How do you cover a patch of greasy and aromatic side chains while satisfying the charged groups beside it? That is the problem posed by a largely helical site on this target, an AraC-type arabinose-binding/dimerisation domain-containing protein from Odoribacteraceae. All structures and outcomes here are computed predictions, and no binding has been measured.

The target sequence, which may be one domain of the protein: MREYGENSTMNQNDNVSLNFTMNKHDMGEKVKRETFAYNLTLILLKGEARIEIPGTGSHDLHREELTFIPAETTYQLNITRDCLILEIRFKEISNLFCRLFFKHLTTLCKNVTYRFMPLPSCSAMKDYIEKVTTFMNARDASILTPDYELFVILGVYYPRSTIANFLYPYLLTIKP

The starting design, a 78-residue minibinder: MKSPDEVPDKMVDLFFEIFFSDKDYFGDASKKIVKKAPRELIRLRDKFKSKEISESEFLRLFFRIIFRLDKKVEFLLR

The binder meets the site with helix 1, the loop after it and helix 3. Every replacement is made in the binder, on the best design so far.

## Trial 1

In helix 1, L14 rests against target F101, V152 and G155, and F19 against target L96, F97 and L100. What verdict would you give L to N at position 14 with F to L at position 19?

Result: Strongly unfavourable; predicted binding falls sharply, and both are dropped. The variant cannot be placed reliably, so its contacts are unknown. Burying a polar amide and removing an aromatic ring could each be costly.

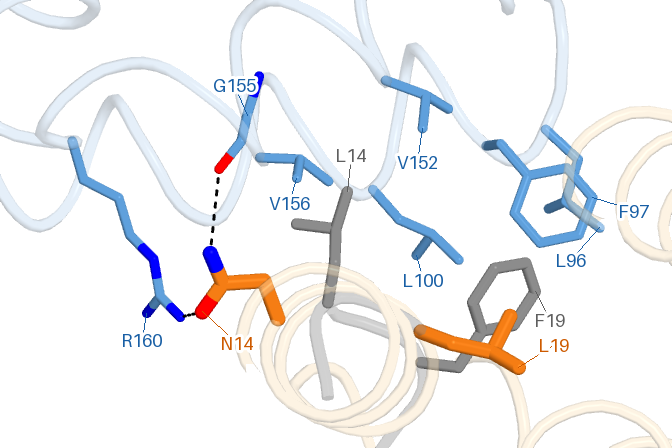
L to N at position 14 and F to L at position 19, with old side chains gray, new ones orange, and target residues, including F97, L100 and V152, blue. Dashes in these pictures mark polar contacts in a single prediction; the discussion ignores those that don't recur across predictions.

## Trial 2

I33, in helix 2, has no stable contact with the target, while I66, in helix 3, touches target F97. What do I to E at position 33 and I to L at position 66 do to affinity?

Result: They raise predicted affinity, and both are kept. L66 lies against target Y148, and E33 stays off the interface. Binder L14 shifts from target F101 to F97, and binder E74 loses its salt bridge to target R99. Leucine's different branching may fit better, though the two replacements are not tested separately.

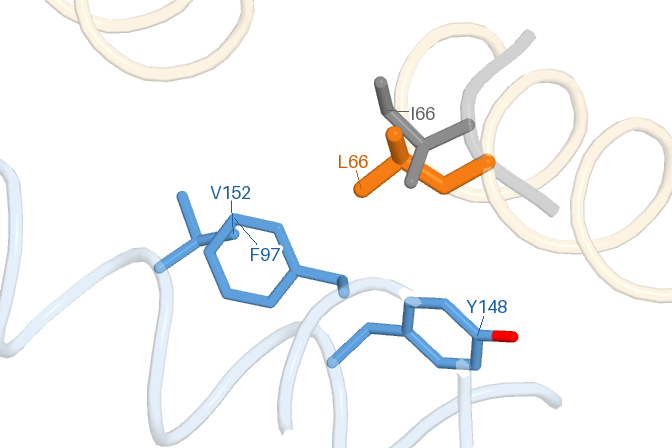
I to L at position 66, beside target F97, Y148 and V152.

## Trial 3

F19 covers target L96, F97 and L100, while E55, in helix 3, only grazes target Y157. How does a variant with F to I at position 19 and E to D at position 55 compare with the best design so far?

Result: It is predicted to bind far more weakly and is set aside. No dependable bound structure emerges. With E55 so peripheral, the likelier cause is losing the ring at position 19, a loss shared with trial 1.

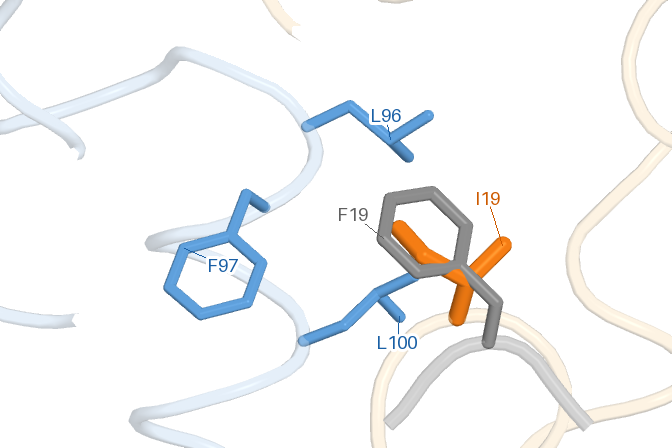
F to I at position 19, with target L96, F97 and L100.

## Trial 4

In helix 1, M11 touches target V152 and V156, and I18 touches target F97, L100, F101 and H104. Is binding impaired by M to Y at position 11 with I to V at position 18?

Result: Not at all; modelled binding is enhanced, and both carry forward. Y11 keeps methionine's partners and adds packing and a hydrogen bond with target Y157, which binder V7 no longer touches. V18 gives up only target H104. Tyrosine's ring and hydroxyl plausibly suit this partly polar surface, but the smaller valine may also help.

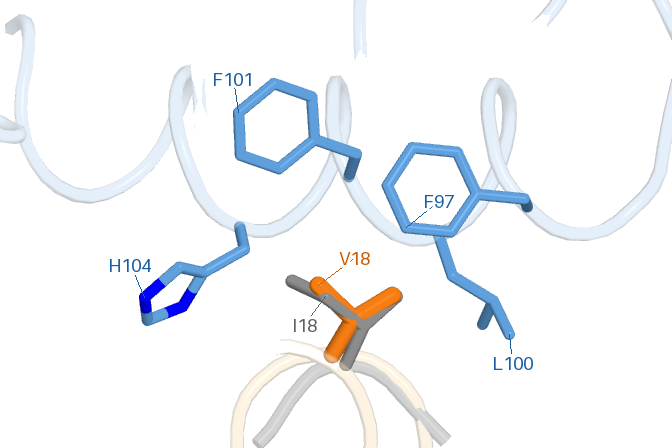
I to V at position 18, among target F97, L100, F101 and H104.

## Trial 5

Y11 sits against target V152, V156 and Y157, hydrogen bonding to the last, and L77, in helix 3, just brushes target R99. What verdict would you give Y to H at position 11 with L to F at position 77?

Result: Very unfavourable; computed binding drops steeply, and neither is kept. The variant's position on the target is uncertain. A smaller, more polar histidine probably covers the target's valines poorly, although a cost from F77 cannot be excluded.

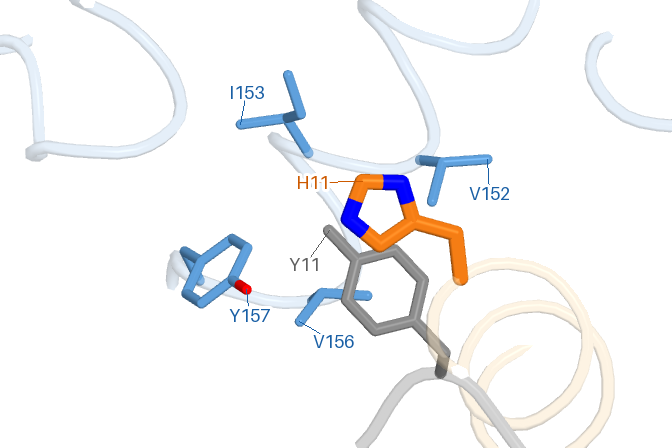
Y to H at position 11, near target V152, V156 and Y157.

## Trial 6

F67, in helix 3, makes a backbone hydrogen bond with target Y148. What does F to V at position 67 do to affinity?

Result: It raises predicted affinity and is kept. V67 retains the hydrogen bond and also nestles against target Y148. This replacement comes alone, so it earns the credit; a compact side chain seems to fit beside the target's ring better than a bulky one.

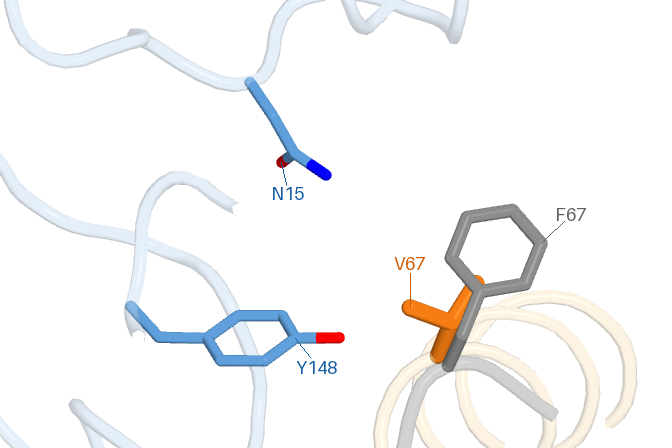
F to V at position 67, with target N15 and Y148.

## Trial 7

V18 contacts target F97, L100 and F101, and L66 contacts target Y148. How does a variant with V to W at position 18 and L to V at position 66 compare with the best design so far?

Result: It is expected to bind much more weakly and is discarded. W18 trades target L100 for G155, V66 touches target F97 as well as Y148, and binder E17 loses its hold on target H104. Tryptophan may be large enough to displace helix 1, though shortening position 66 may also hurt.

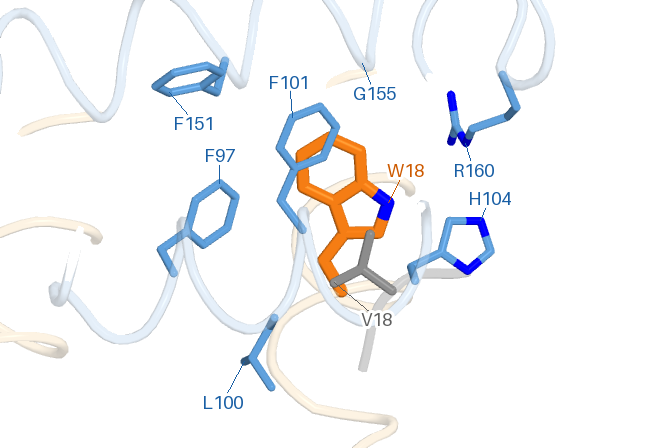
V to W at position 18, among target F97, L100, F101, H104 and G155.

## Trial 8

D70, in helix 3, touches target N95 and L96 and hydrogen bonds to the latter's backbone. Is binding impaired by D to S at position 70?

Result: No, predicted binding is about the same, and D70 stays. S70 leans on target Y148 instead. Other contacts shift both ways: binder V67 gains target T145, for example, while binder F26 loses target L96. The gains and losses may roughly cancel.

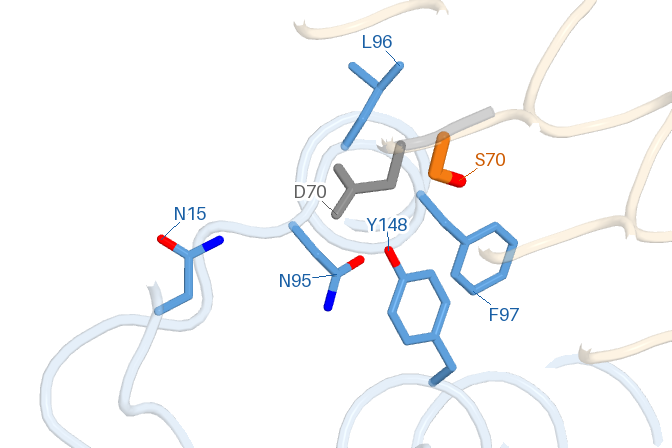
D to S at position 70, near target N95, L96, F97 and Y148.

## Trial 9

K71, in helix 3, makes no lasting contact with the target. What verdict would you give K to N at position 71?

Result: Neutral; computed binding is essentially flat, and K71 stays. N71 does not engage the target either, which probably explains the outcome. A hydrogen bond from binder Y25 to target R99 disappears at no evident cost.

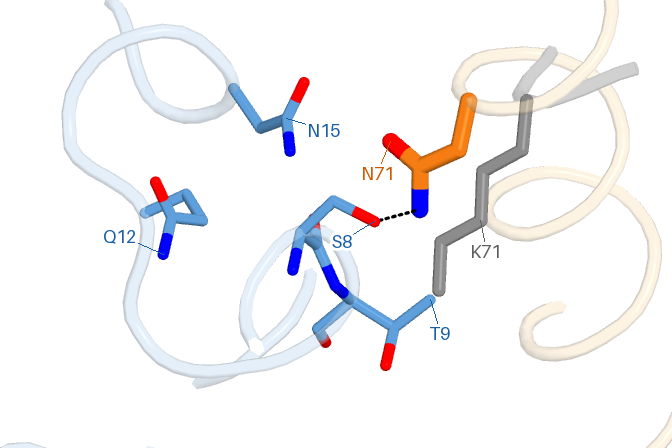
K to N at position 71, with target S8, T9, Q12 and N15.

## Trial 10

F63, in helix 3, lies across target Y148, E149 and V152, and D70 meets target N95 and L96. What do F to Y at position 63 and D to S at position 70 do to affinity?

Result: Nothing meaningful; predicted affinity holds steady, and neither is adopted. Y63 keeps the same partners, while S70 touches and hydrogen bonds to target Y148. Since serine alone is neutral, the extra hydroxyl at position 63 appears to add little.

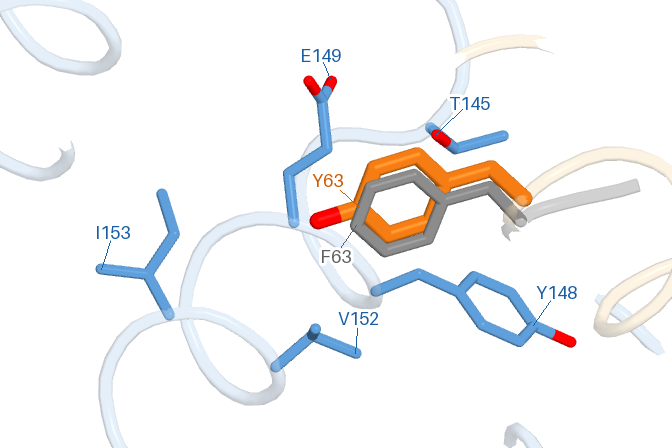
F to Y at position 63, beside target Y148, E149 and V152.

## Trial 11

L66 rests on target Y148. How does a variant with L to M at position 66 compare with the best design so far?

Result: It is predicted to bind more weakly, so leucine stays. M66 touches target F97 instead, and binder V67 also loses target Y148. New contacts from binder F63 and V67 to target P146 apparently do not compensate. Both side chains are hydrophobic, so leucine's shape is the likely advantage.

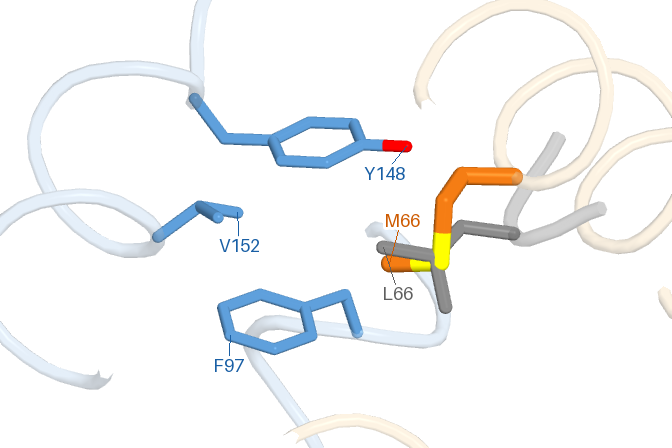
L to M at position 66, with target F97, Y148 and V152.

## Trial 12

Y11 covers target V152, V156 and Y157, and D22, in the loop after helix 1, forms a salt bridge with target K103. Is binding impaired by Y to W at position 11 with D to N at position 22?

Result: Yes, modelled binding is severely impaired, and both are dropped. W11 keeps those neighbours and hydrogen bonds to target Y157. N22 loses the salt bridge, instead touching target L100 and hydrogen bonding to its backbone. The lost charge is a plausible cause, but tryptophan's bulk may share the blame.

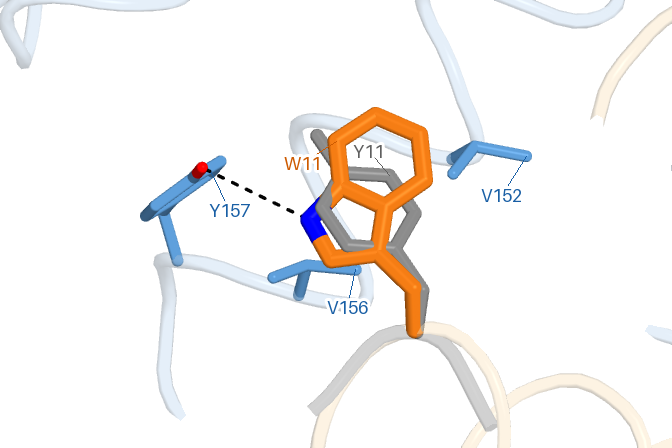
Y to W at position 11, against target V152, V156 and Y157.

## Trial 13

F19 contacts target L96, F97 and L100, and F63 contacts target Y148, E149 and V152. What verdict would you give F to Y at position 19 with F to H at position 63?

Result: Neutral; predicted binding barely moves, and both phenylalanines stay. Y19 keeps the same partners, while H63 loses only target V152. Set against trials 1 and 3, this suggests that position 19 depends on an aromatic ring and tolerates a hydroxyl.

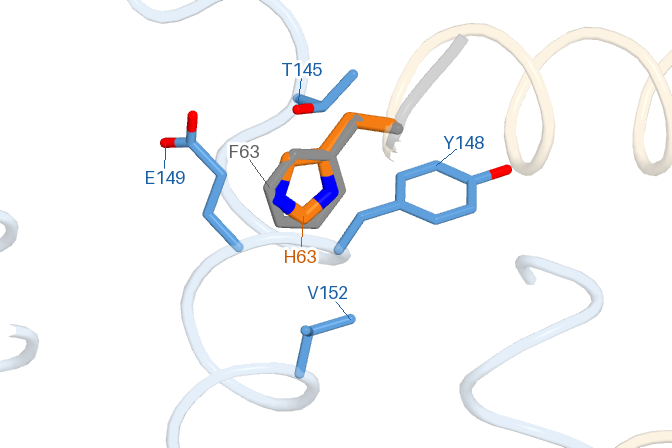
F to H at position 63, near target Y148, E149 and V152.

## Trial 14

Neither K2, in the N-terminal loop, nor F75, in helix 3, touches the target consistently. What do K to L at position 2 and F to R at position 75 do to affinity?

Result: They raise computed affinity, and both are kept. L2 reaches target Y157, while R75 remains off the interface. Extra hydrophobic cover for that tyrosine may explain the gain, although arginine could help indirectly by suiting the binder's surface.

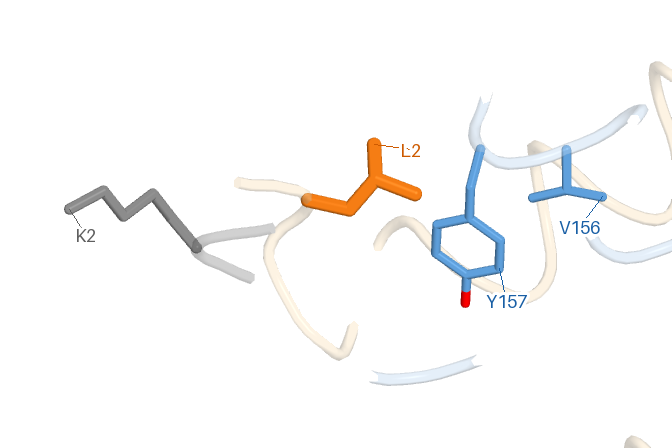
K to L at position 2, near target V156 and Y157, with the old binder overlaid on the new pose.

## Trial 15

D22 pairs with target K103, while G27, in the same loop, has no regular target partner. How does a variant with D to A at position 22 and G to P at position 27 compare with the best design so far?

Result: It is expected to bind more weakly and is not kept. A22 touches target L100 but cannot form the salt bridge, and P27 gains no stable contact. As in trial 12, the missing charge is a suspect, though proline could also strain the loop.

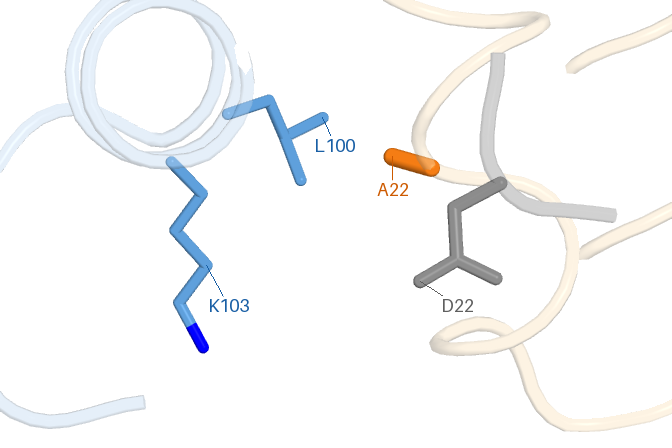
D to A at position 22, with target L100 and K103.

## Trial 16

Loop residue Y25 lies against target L100 and K103, while R64, in helix 3, has no persistent target contact. Is binding impaired by Y to D at position 25 with R to A at position 64?

Result: Yes, predicted binding is impaired, and both are dropped. D25 forms a salt bridge with target K103, but binder D22 loses its own, and A64 stays off the interface. The loop seems to surrender aromatic packing merely to move a charge pair, though losing R64 may contribute.

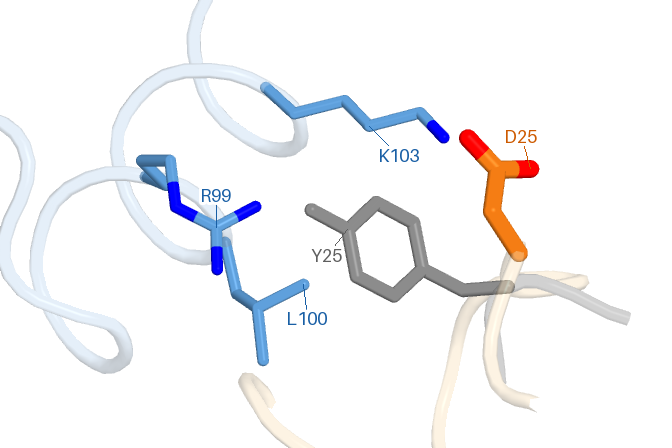
Y to D at position 25, near target R99, L100 and K103.

## What the target wants

The overall best design comes from trial 14: MLSPDEVPDKYVDLFFEVFFSDKDYFGDASKKEVKKAPRELIRLRDKFKSKEISESEFLRLFFRILVRLDKKVERLLR

It carries the replacements from trials 2, 4, 6 and 14, has a confidently modelled interface, and is predicted to bind far better than the starting design.

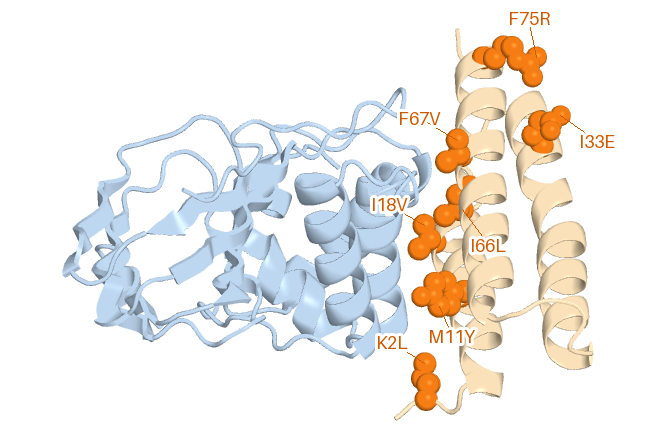
The whole final complex, with the target pale blue, the binder pale orange and side chains that differ from the start as orange spheres.

The predictions favour a hydrophobic face on helix 1. Binder Y11 covers target V152, V156 and Y157, with L2 joining from the terminal loop. Binder L14 spans target F97 to V156, while a compact V18 and an aromatic F or Y at position 19 cover the area around target F97 and L100. Variants with H or W at 11, N at 14, W at 18, or L or I at 19 fare far worse, though each carries a second replacement.

On helix 3, the predictions favour modest aliphatic side chains against target Y148: leucine over methionine at 66, and valine over phenylalanine at 67, each shown by a lone replacement. Position 63 accepts F, Y or H, and position 70 accepts D or S.

At the polar edge, the favoured design keeps binder D22 paired with target K103, and binder Y25 against target L100 and K103. Binder E17 meets target H104 and R160, and binder F26 meets target L96 and L100, but neither is tested. The predictions argue against removing the charge at position 22 or trading the ring at 25 for a second acid that competes for the same lysine.